# Pairing a minibinder with a strand of a UPF0102 protein

Near the end of our target's chain, a tyrosine sits on a strand beside a cluster of valines. The target is COT97_00135, a UPF0102 protein from Candidatus Falkowbacteria, and our binder has 66 residues.

Here is the target: MSNIKKKIGNWGEENAARFLINRGYAIVQKNYHSRYGEIDIICTKDDELIFVEVKTRRQGGLGSGEESVDYKKRQKIRLTIEDYLQKHETKGFPQFDVIVIELNGVKQKINHYRSVEI

And here is the starting binder: PPDYRARDKDTYEVDNSPLVIRLIRERVPGISEARLRRVLARVIEIVIRHLVPPGDYPDLIDALLQ

In silico complex, binder last:
Amino acid sequence: MSNIKKKIGNWGEENAARFLINRGYAIVQKNYHSRYGEIDIICTKDDELIFVEVKTRRQGGLGSGEESVDYKKRQKIRLTIEDYLQKHETKGFPQFDVIVIELNGVKQKINHYRSVEI
Amino acid sequence: PPDYRARDKDTYEVDNSPLVIRLIRERVPGISEARLRRVLARVIEIVIRHLVPPGDYPDLIDALLQ
Repeated sequence: MSNIKKKIGNWGEENAARFLINRGYAIVQKNYHSRYGEIDIICTKDDELIFVEVKTRRQGGLGSGEESVDYKKRQKIRLTIEDYLQKHETKGFPQFDVIVIELNGVKQKINHYRSVEI
Repeated sequence: PPDYRARDKDTYEVDNSPLVIRLIRERVPGISEARLRRVLARVIEIVIRHLVPPGDYPDLIDALLQ
């Protein structure tokens, strides 16, 4: 049970990274961890520094019609971004994105939400 | 309605059916259309039931073909 969820999550993050690369993003780091939380993907494009959360789910399953990051998660993400920025010399304005991968058999739907408020 | 407070949203769809068909044909050259349809249907059934990611399709297909 837990192994399958982890395997799907790991695939989802790799799939999102490939998707981003194909759209001209450069991956800086994956699975950044801080004492506050983690960021799935950190990437750049057009001198923007982009922090990405990846969600993978069944089409029409739990979370259908609920495409938000809750308050506690948003705070953890904000603190983790700040932690990254303090520890790395970076240029550009930080941007937070969400990628939601919905699976329906051998088909998938990728929704890329850019510049999500946190 | 779903509402990420985002500047914008892009949606992309990917159909991996051609990938699955290619993987089957590579493993069974000359496979009959009837057998191909049966194997494809079985792959889809297992992928749905167990949420199999595309990276595991080759191993899944190998197991089904023995």

That tyrosine is target Y113, and binder Y4 lies against it and against target V69, V98, V100 and V116. Binder residues 7 to 15 form a strand that pairs with the target's, while later helices and loops reach target I8, W11 and V106.

Every structure and change in binding here comes from computation, not measurement. Each variant makes several swaps in the working design, our best binder so far, and is compared with it.

## The front loop and the paired strand

We begin with Y4K, K9R, E13K and D15N, and get a large predicted loss. The model cannot place this binder reliably. Putting a charged lysine among the target's valines is a plausible cause, though the strand swaps may contribute.

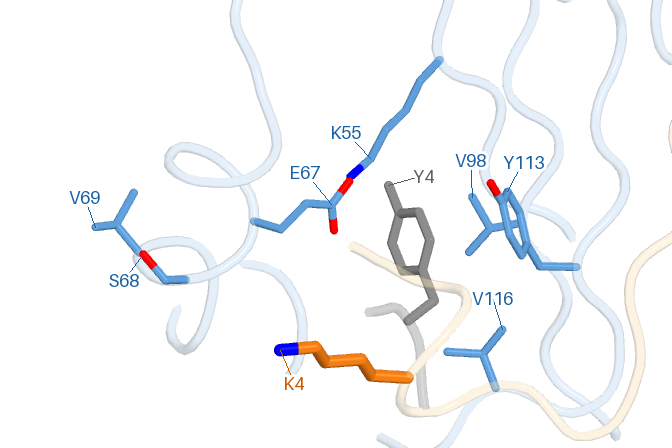
Y4K, with the old side chain gray, the new one orange, and target residues, including V69, Y113 and V116, blue. The close-ups each come from a single predicted structure, whose polar contacts are dashed; the text goes by what most predictions agree on, which may be fewer bonds.

A6R, R7K, T11E and G55V give a predicted loss. Binder K7 and E11 form salt bridges with target E117 and K109, respectively. However, position 6 leaves target Y113 and V116, and position 7 loses its backbone hydrogen bonds. The new charge pairs apparently cannot make up for the poorer fit.

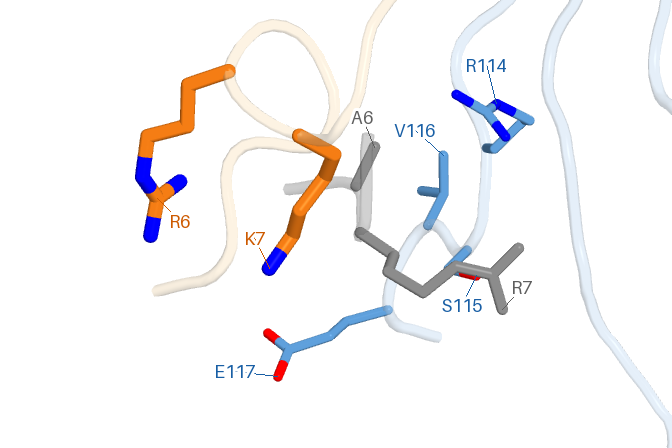
R7K and A6R near target R114 to E117, with the old binder laid onto the new pose.

With P2T, R7S, T11N and S17G, we also see a predicted loss. Binder T2 gains a backbone bond to target E67, but position 11 gives up touching target K109 and hydrogen bonding to N111. Threonine favors strands more than asparagine does, which may matter here.

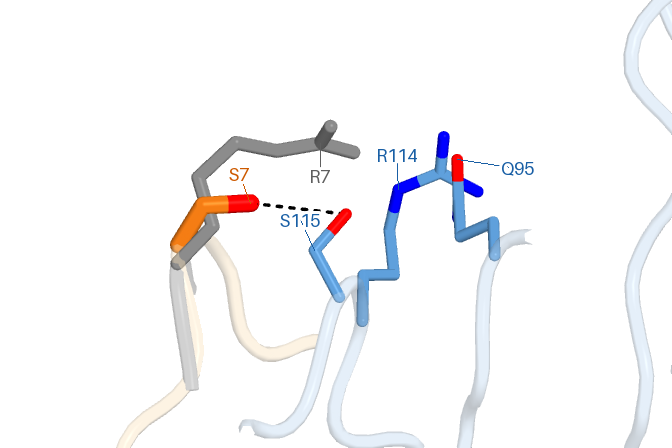
R7S beside target R114 and S115.

Y4F, V14S and D15H bring a large predicted loss, with no dependable structure to inspect. Phenylalanine keeps the ring of Y4 and drops only its hydroxyl, but the side chains that rested on target Q108 and K107 change too. We cannot single out the hydroxyl.

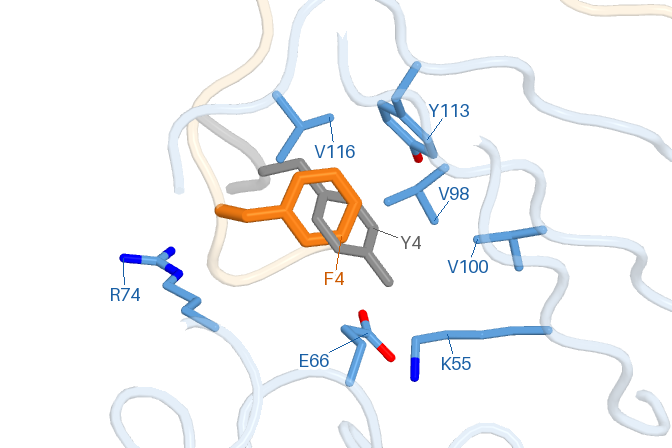
Y4F with target V98, V100, Y113 and V116.

Next come R5L, D10P, D15E and N16K, and the predicted loss is large. Binder D10 and N16 had backbone bonds to target H112 and V106; the new arrangement is uncertain. Proline lacks an amide hydrogen and fits strands poorly, so it may break the pairing.

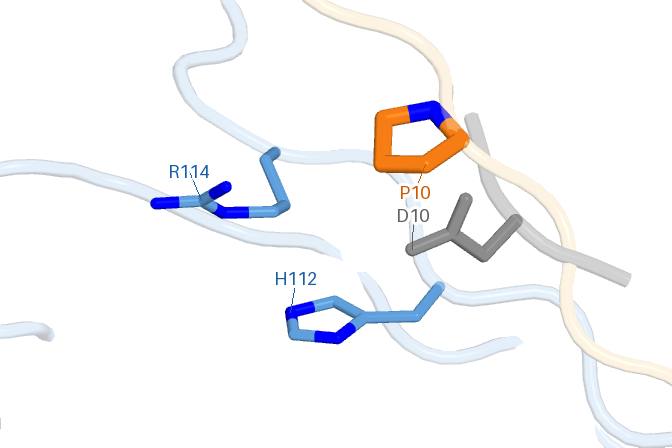
D10P near target H112 and R114.

Y4R, V14L and D15E produce a large predicted loss. No trustworthy complex emerges. Both strand swaps are chemically mild, so suspicion falls on arginine, whose charge seems ill suited to the largely nonpolar patch that held Y4.

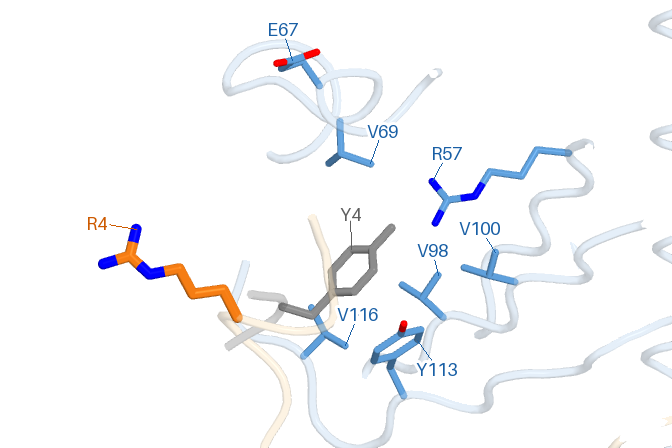
Y4R with target E67, V69, V100 and Y113.

For R5E, D8I, T11L and S17Y, the result is a large predicted loss, and the binder's placement is unresolved. Isoleucine cannot keep the salt bridge to target R114, nor leucine the side-chain hydrogen bond to target N111. Binder E5 might also repel target E117.

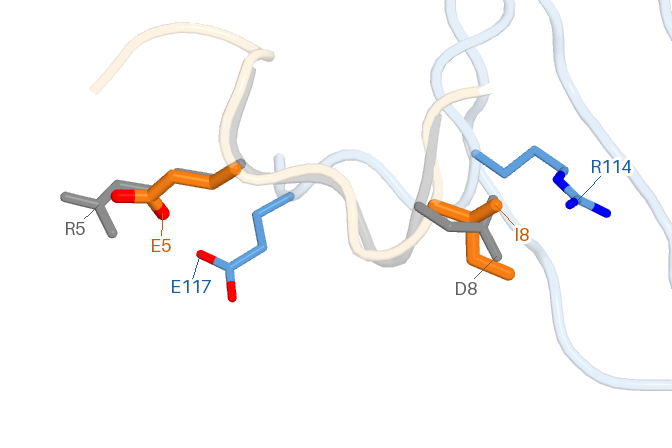
D8I and R5E with target R114 and E117.

## The two ends of the interface

P2D, D8E, K9V and I48R yield a predicted gain. Where proline had no lasting contact, binder D2 forms a salt bridge with target R57 and hydrogen bonds to the backbone of target G65, E66 and E67. Nearby, binder D3 bonds to target E67, and binder R5 pairs with target E117.

Binder E8 keeps the bridge to target R114, V9 still touches target Y113, and R48, in the second helix, adds a hydrogen bond to target N104. Better anchoring at both ends may explain the gain, though no swap is isolated. All four carry forward into the working design.

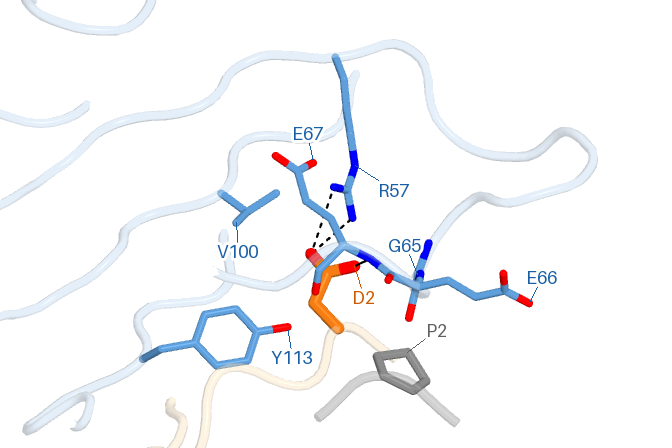
P2D with target R57, G65, E66 and E67.

From there, D2N, R7L, R48Y and L51Q give a predicted loss. Neutral N2 loses the bridge to target R57, and Y48 the bond to target N104. Binder L51 nestled against target I8, R58 and L103, whereas glutamine keeps only R58, suggesting that this spot prefers a nonpolar side chain.

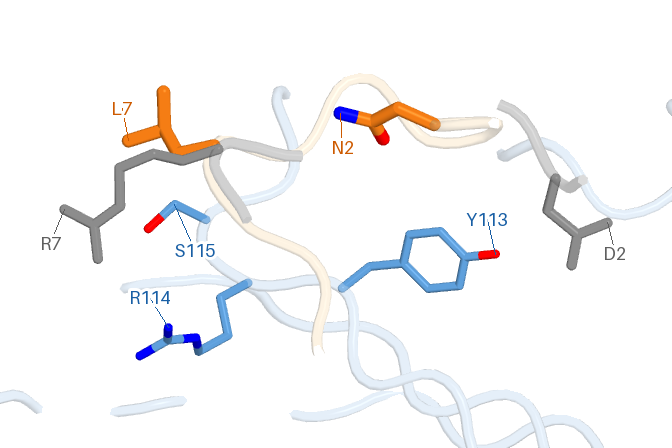
D2N and R7L near target Y113, R114 and S115, with the old binder laid onto the new pose.

The variant with D2E, R7K, E8P and V47T shows a predicted loss. The longer E2 leaves target R57, and T47 slips off target V106. Proline at position 8 gives up both the backbone bond and the salt bridge to target R114, probably fraying the strand pair.

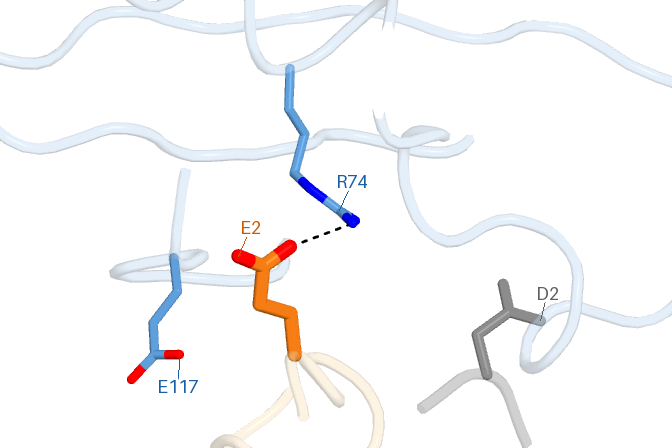
D2E with target R74 and E117, the old binder overlaid on the new pose.

R5D, E8D and L51Q lead to a predicted loss. Binder D8 still bridges to target R114, but D5 now faces target E117 with a like charge. Q51 again lets go of target I8 and L103, and binder D2 loses its bonds to the target backbone. Any of these could contribute.

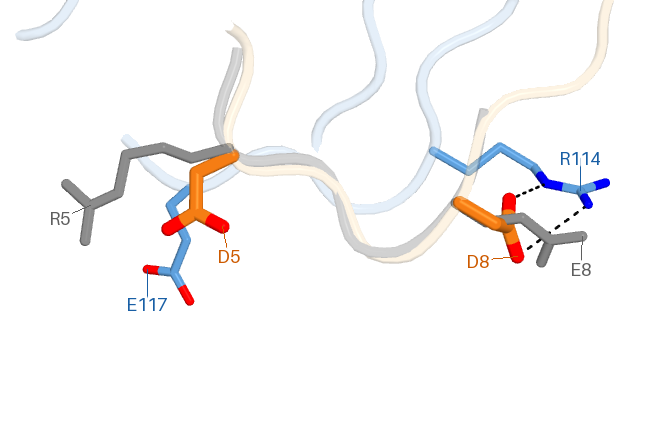
R5D and E8D beside target R114 and E117.

## The nonpolar patches and their neighbors

Now take Y4N, D15E and V20M: a large predicted loss. Binder V20 only grazed target V106, while Y4 filled the patch beside target Y113. Small, polar asparagine probably cannot cover that surface, although we have no reliable structure to check.

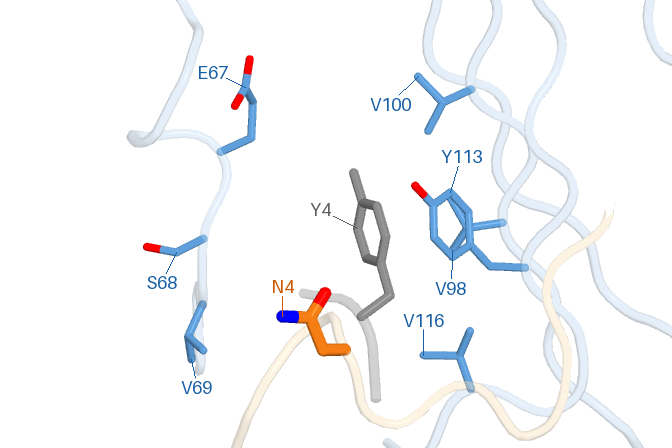
Y4N with target V69, V98, V100 and Y113.

Y4H, L51I and P54T also give a large predicted loss. Histidine finds no consistent partner, I51 retains only target L103, and T54 scarcely reaches target W11. Nonpolar contact thus shrinks at both ends. Notice that binder D15 is intact, so a loss this large does not require changing it.

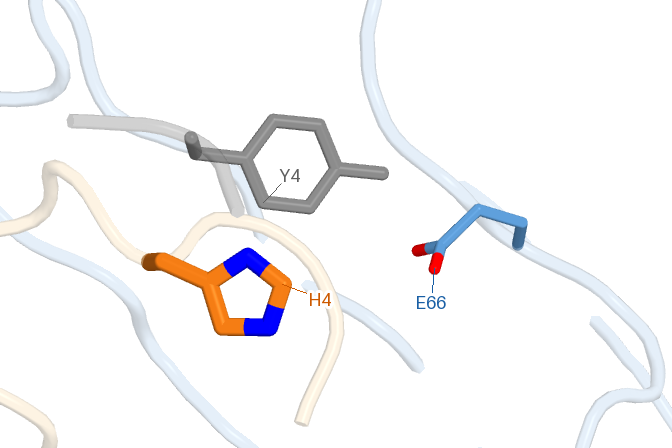
Y4H near target E66, with the old binder laid onto the new pose.

D10S, N16D and R48Q leave predicted binding essentially unchanged, and the working design stays. Binder S10 loses the salt bridge to target R114, while D16 and Q48 find alternative hydrogen bonds to target Q108 and G105. All three keep their backbone bonds, which may be why the swaps are tolerated.

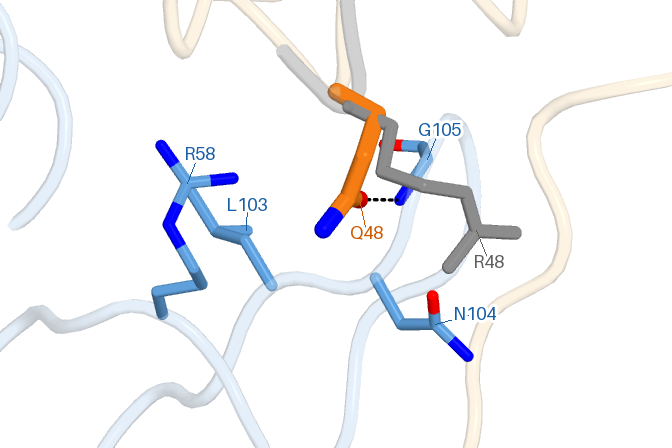
R48Q with target R58, N104 and G105.

Combining R5P, V14I, S17T and L51G results in a predicted loss. Binder I14 meets target Q108 much as valine did. Likelier causes are P5, which drops the bridge to target E117, and G51, which has no side chain to offer target I8 and L103. Binder D2 also sheds its bonds to the target backbone.

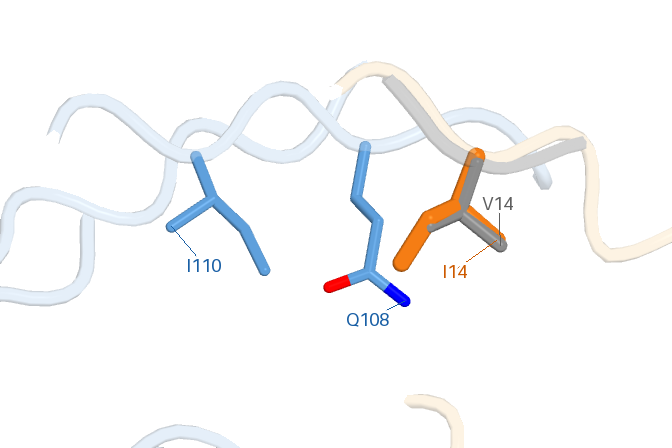
V14I beside target Q108 and I110.

With D3P, Y12L and G55N we get a predicted gain, and this becomes the working design. Binder L12 keeps tyrosine's contacts with target F19 and I110, and N55, like glycine, only brushes target W11. P3 trades a backbone bond to target E67 for contact with target Y113, while binder Y4 now bonds to E67's backbone.

Binder D2 also moves onto target Y113, giving up its bridge to R57. Proline may steady the loop in this arrangement, but the contacts do not settle which swap helps.

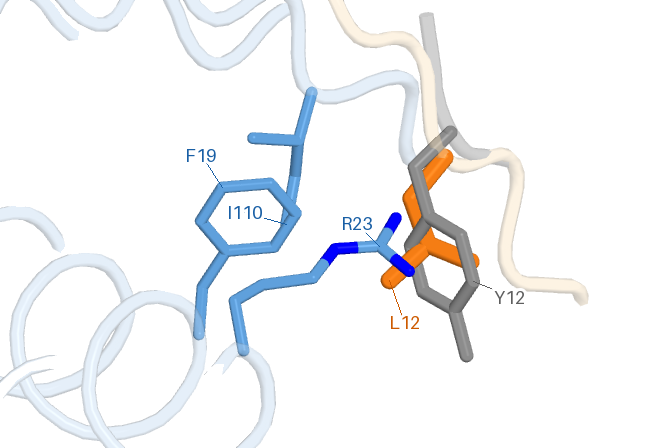
Y12L with target F19, R23 and I110.

Y4D, V9L, D10P and E13R cause a large predicted loss, leaving no credible placement. A charge in the valine patch and a proline opposite target H112 are both plausible reasons.

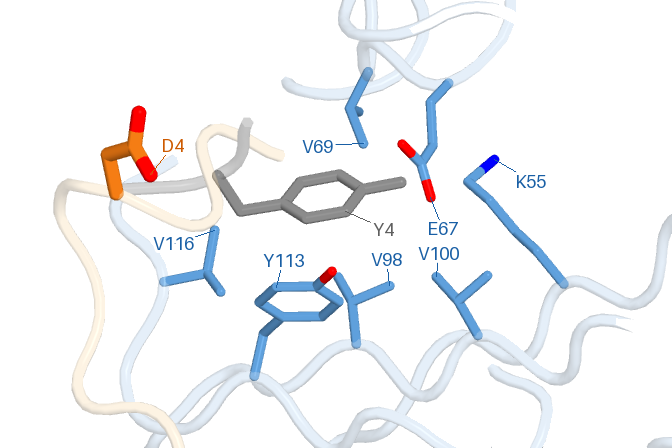
Y4D with target V69, V98, V100 and Y113, the variant laid onto the earlier design's pose.

## The whole interface

The best design overall carries P2D, D3P, D8E, K9V, Y12L, I48R and G55N. It shows a large predicted gain over the start, and its interface is modelled with confidence.

Here is its sequence: PDPYRAREVDTLEVDNSPLVIRLIRERVPGISEARLRRVLARVIEIVRRHLVPPNDYPDLIDALLQ

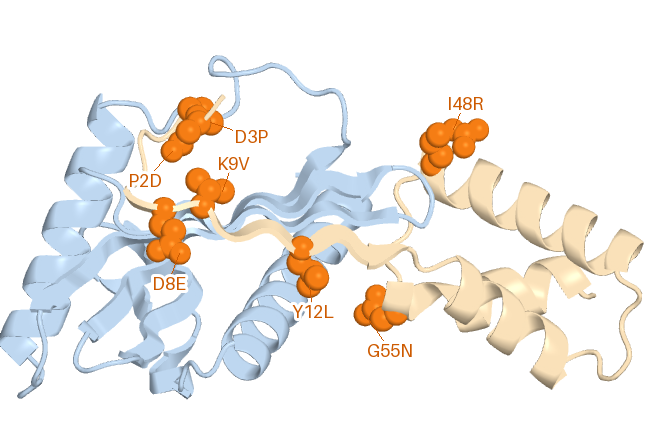
The final complex, with the target pale blue, the binder pale orange, and side chains that differ from the start as orange spheres.

So what does this target want? Because the swaps come in groups, our answers are inferences. The predictions favor tyrosine at binder position 4, against target Y113 and the valines. Every variant replacing it, even with phenylalanine, shows a large predicted loss. They also favor leucine at 51 against target I8 and L103, over glutamine, glycine or isoleucine.

Between those anchors, they favor an unbroken binder strand paired with target Q108 through R114. The best design offers an acid at 8 for target R114, threonine at 11 for target N111, and a nonpolar side chain at 12 for target F19. Binder R7 and D15 are worth keeping, since every variant changing either fares worse. In the front loop, aspartate at 2 and proline at 3 each accompany a predicted gain, while positions 10, 16 and 48 tolerate some polar alternatives.

What the predictions argue against is proline within the paired strand, an acid at binder position 5 facing target E117, and charged or small polar side chains at either nonpolar anchor.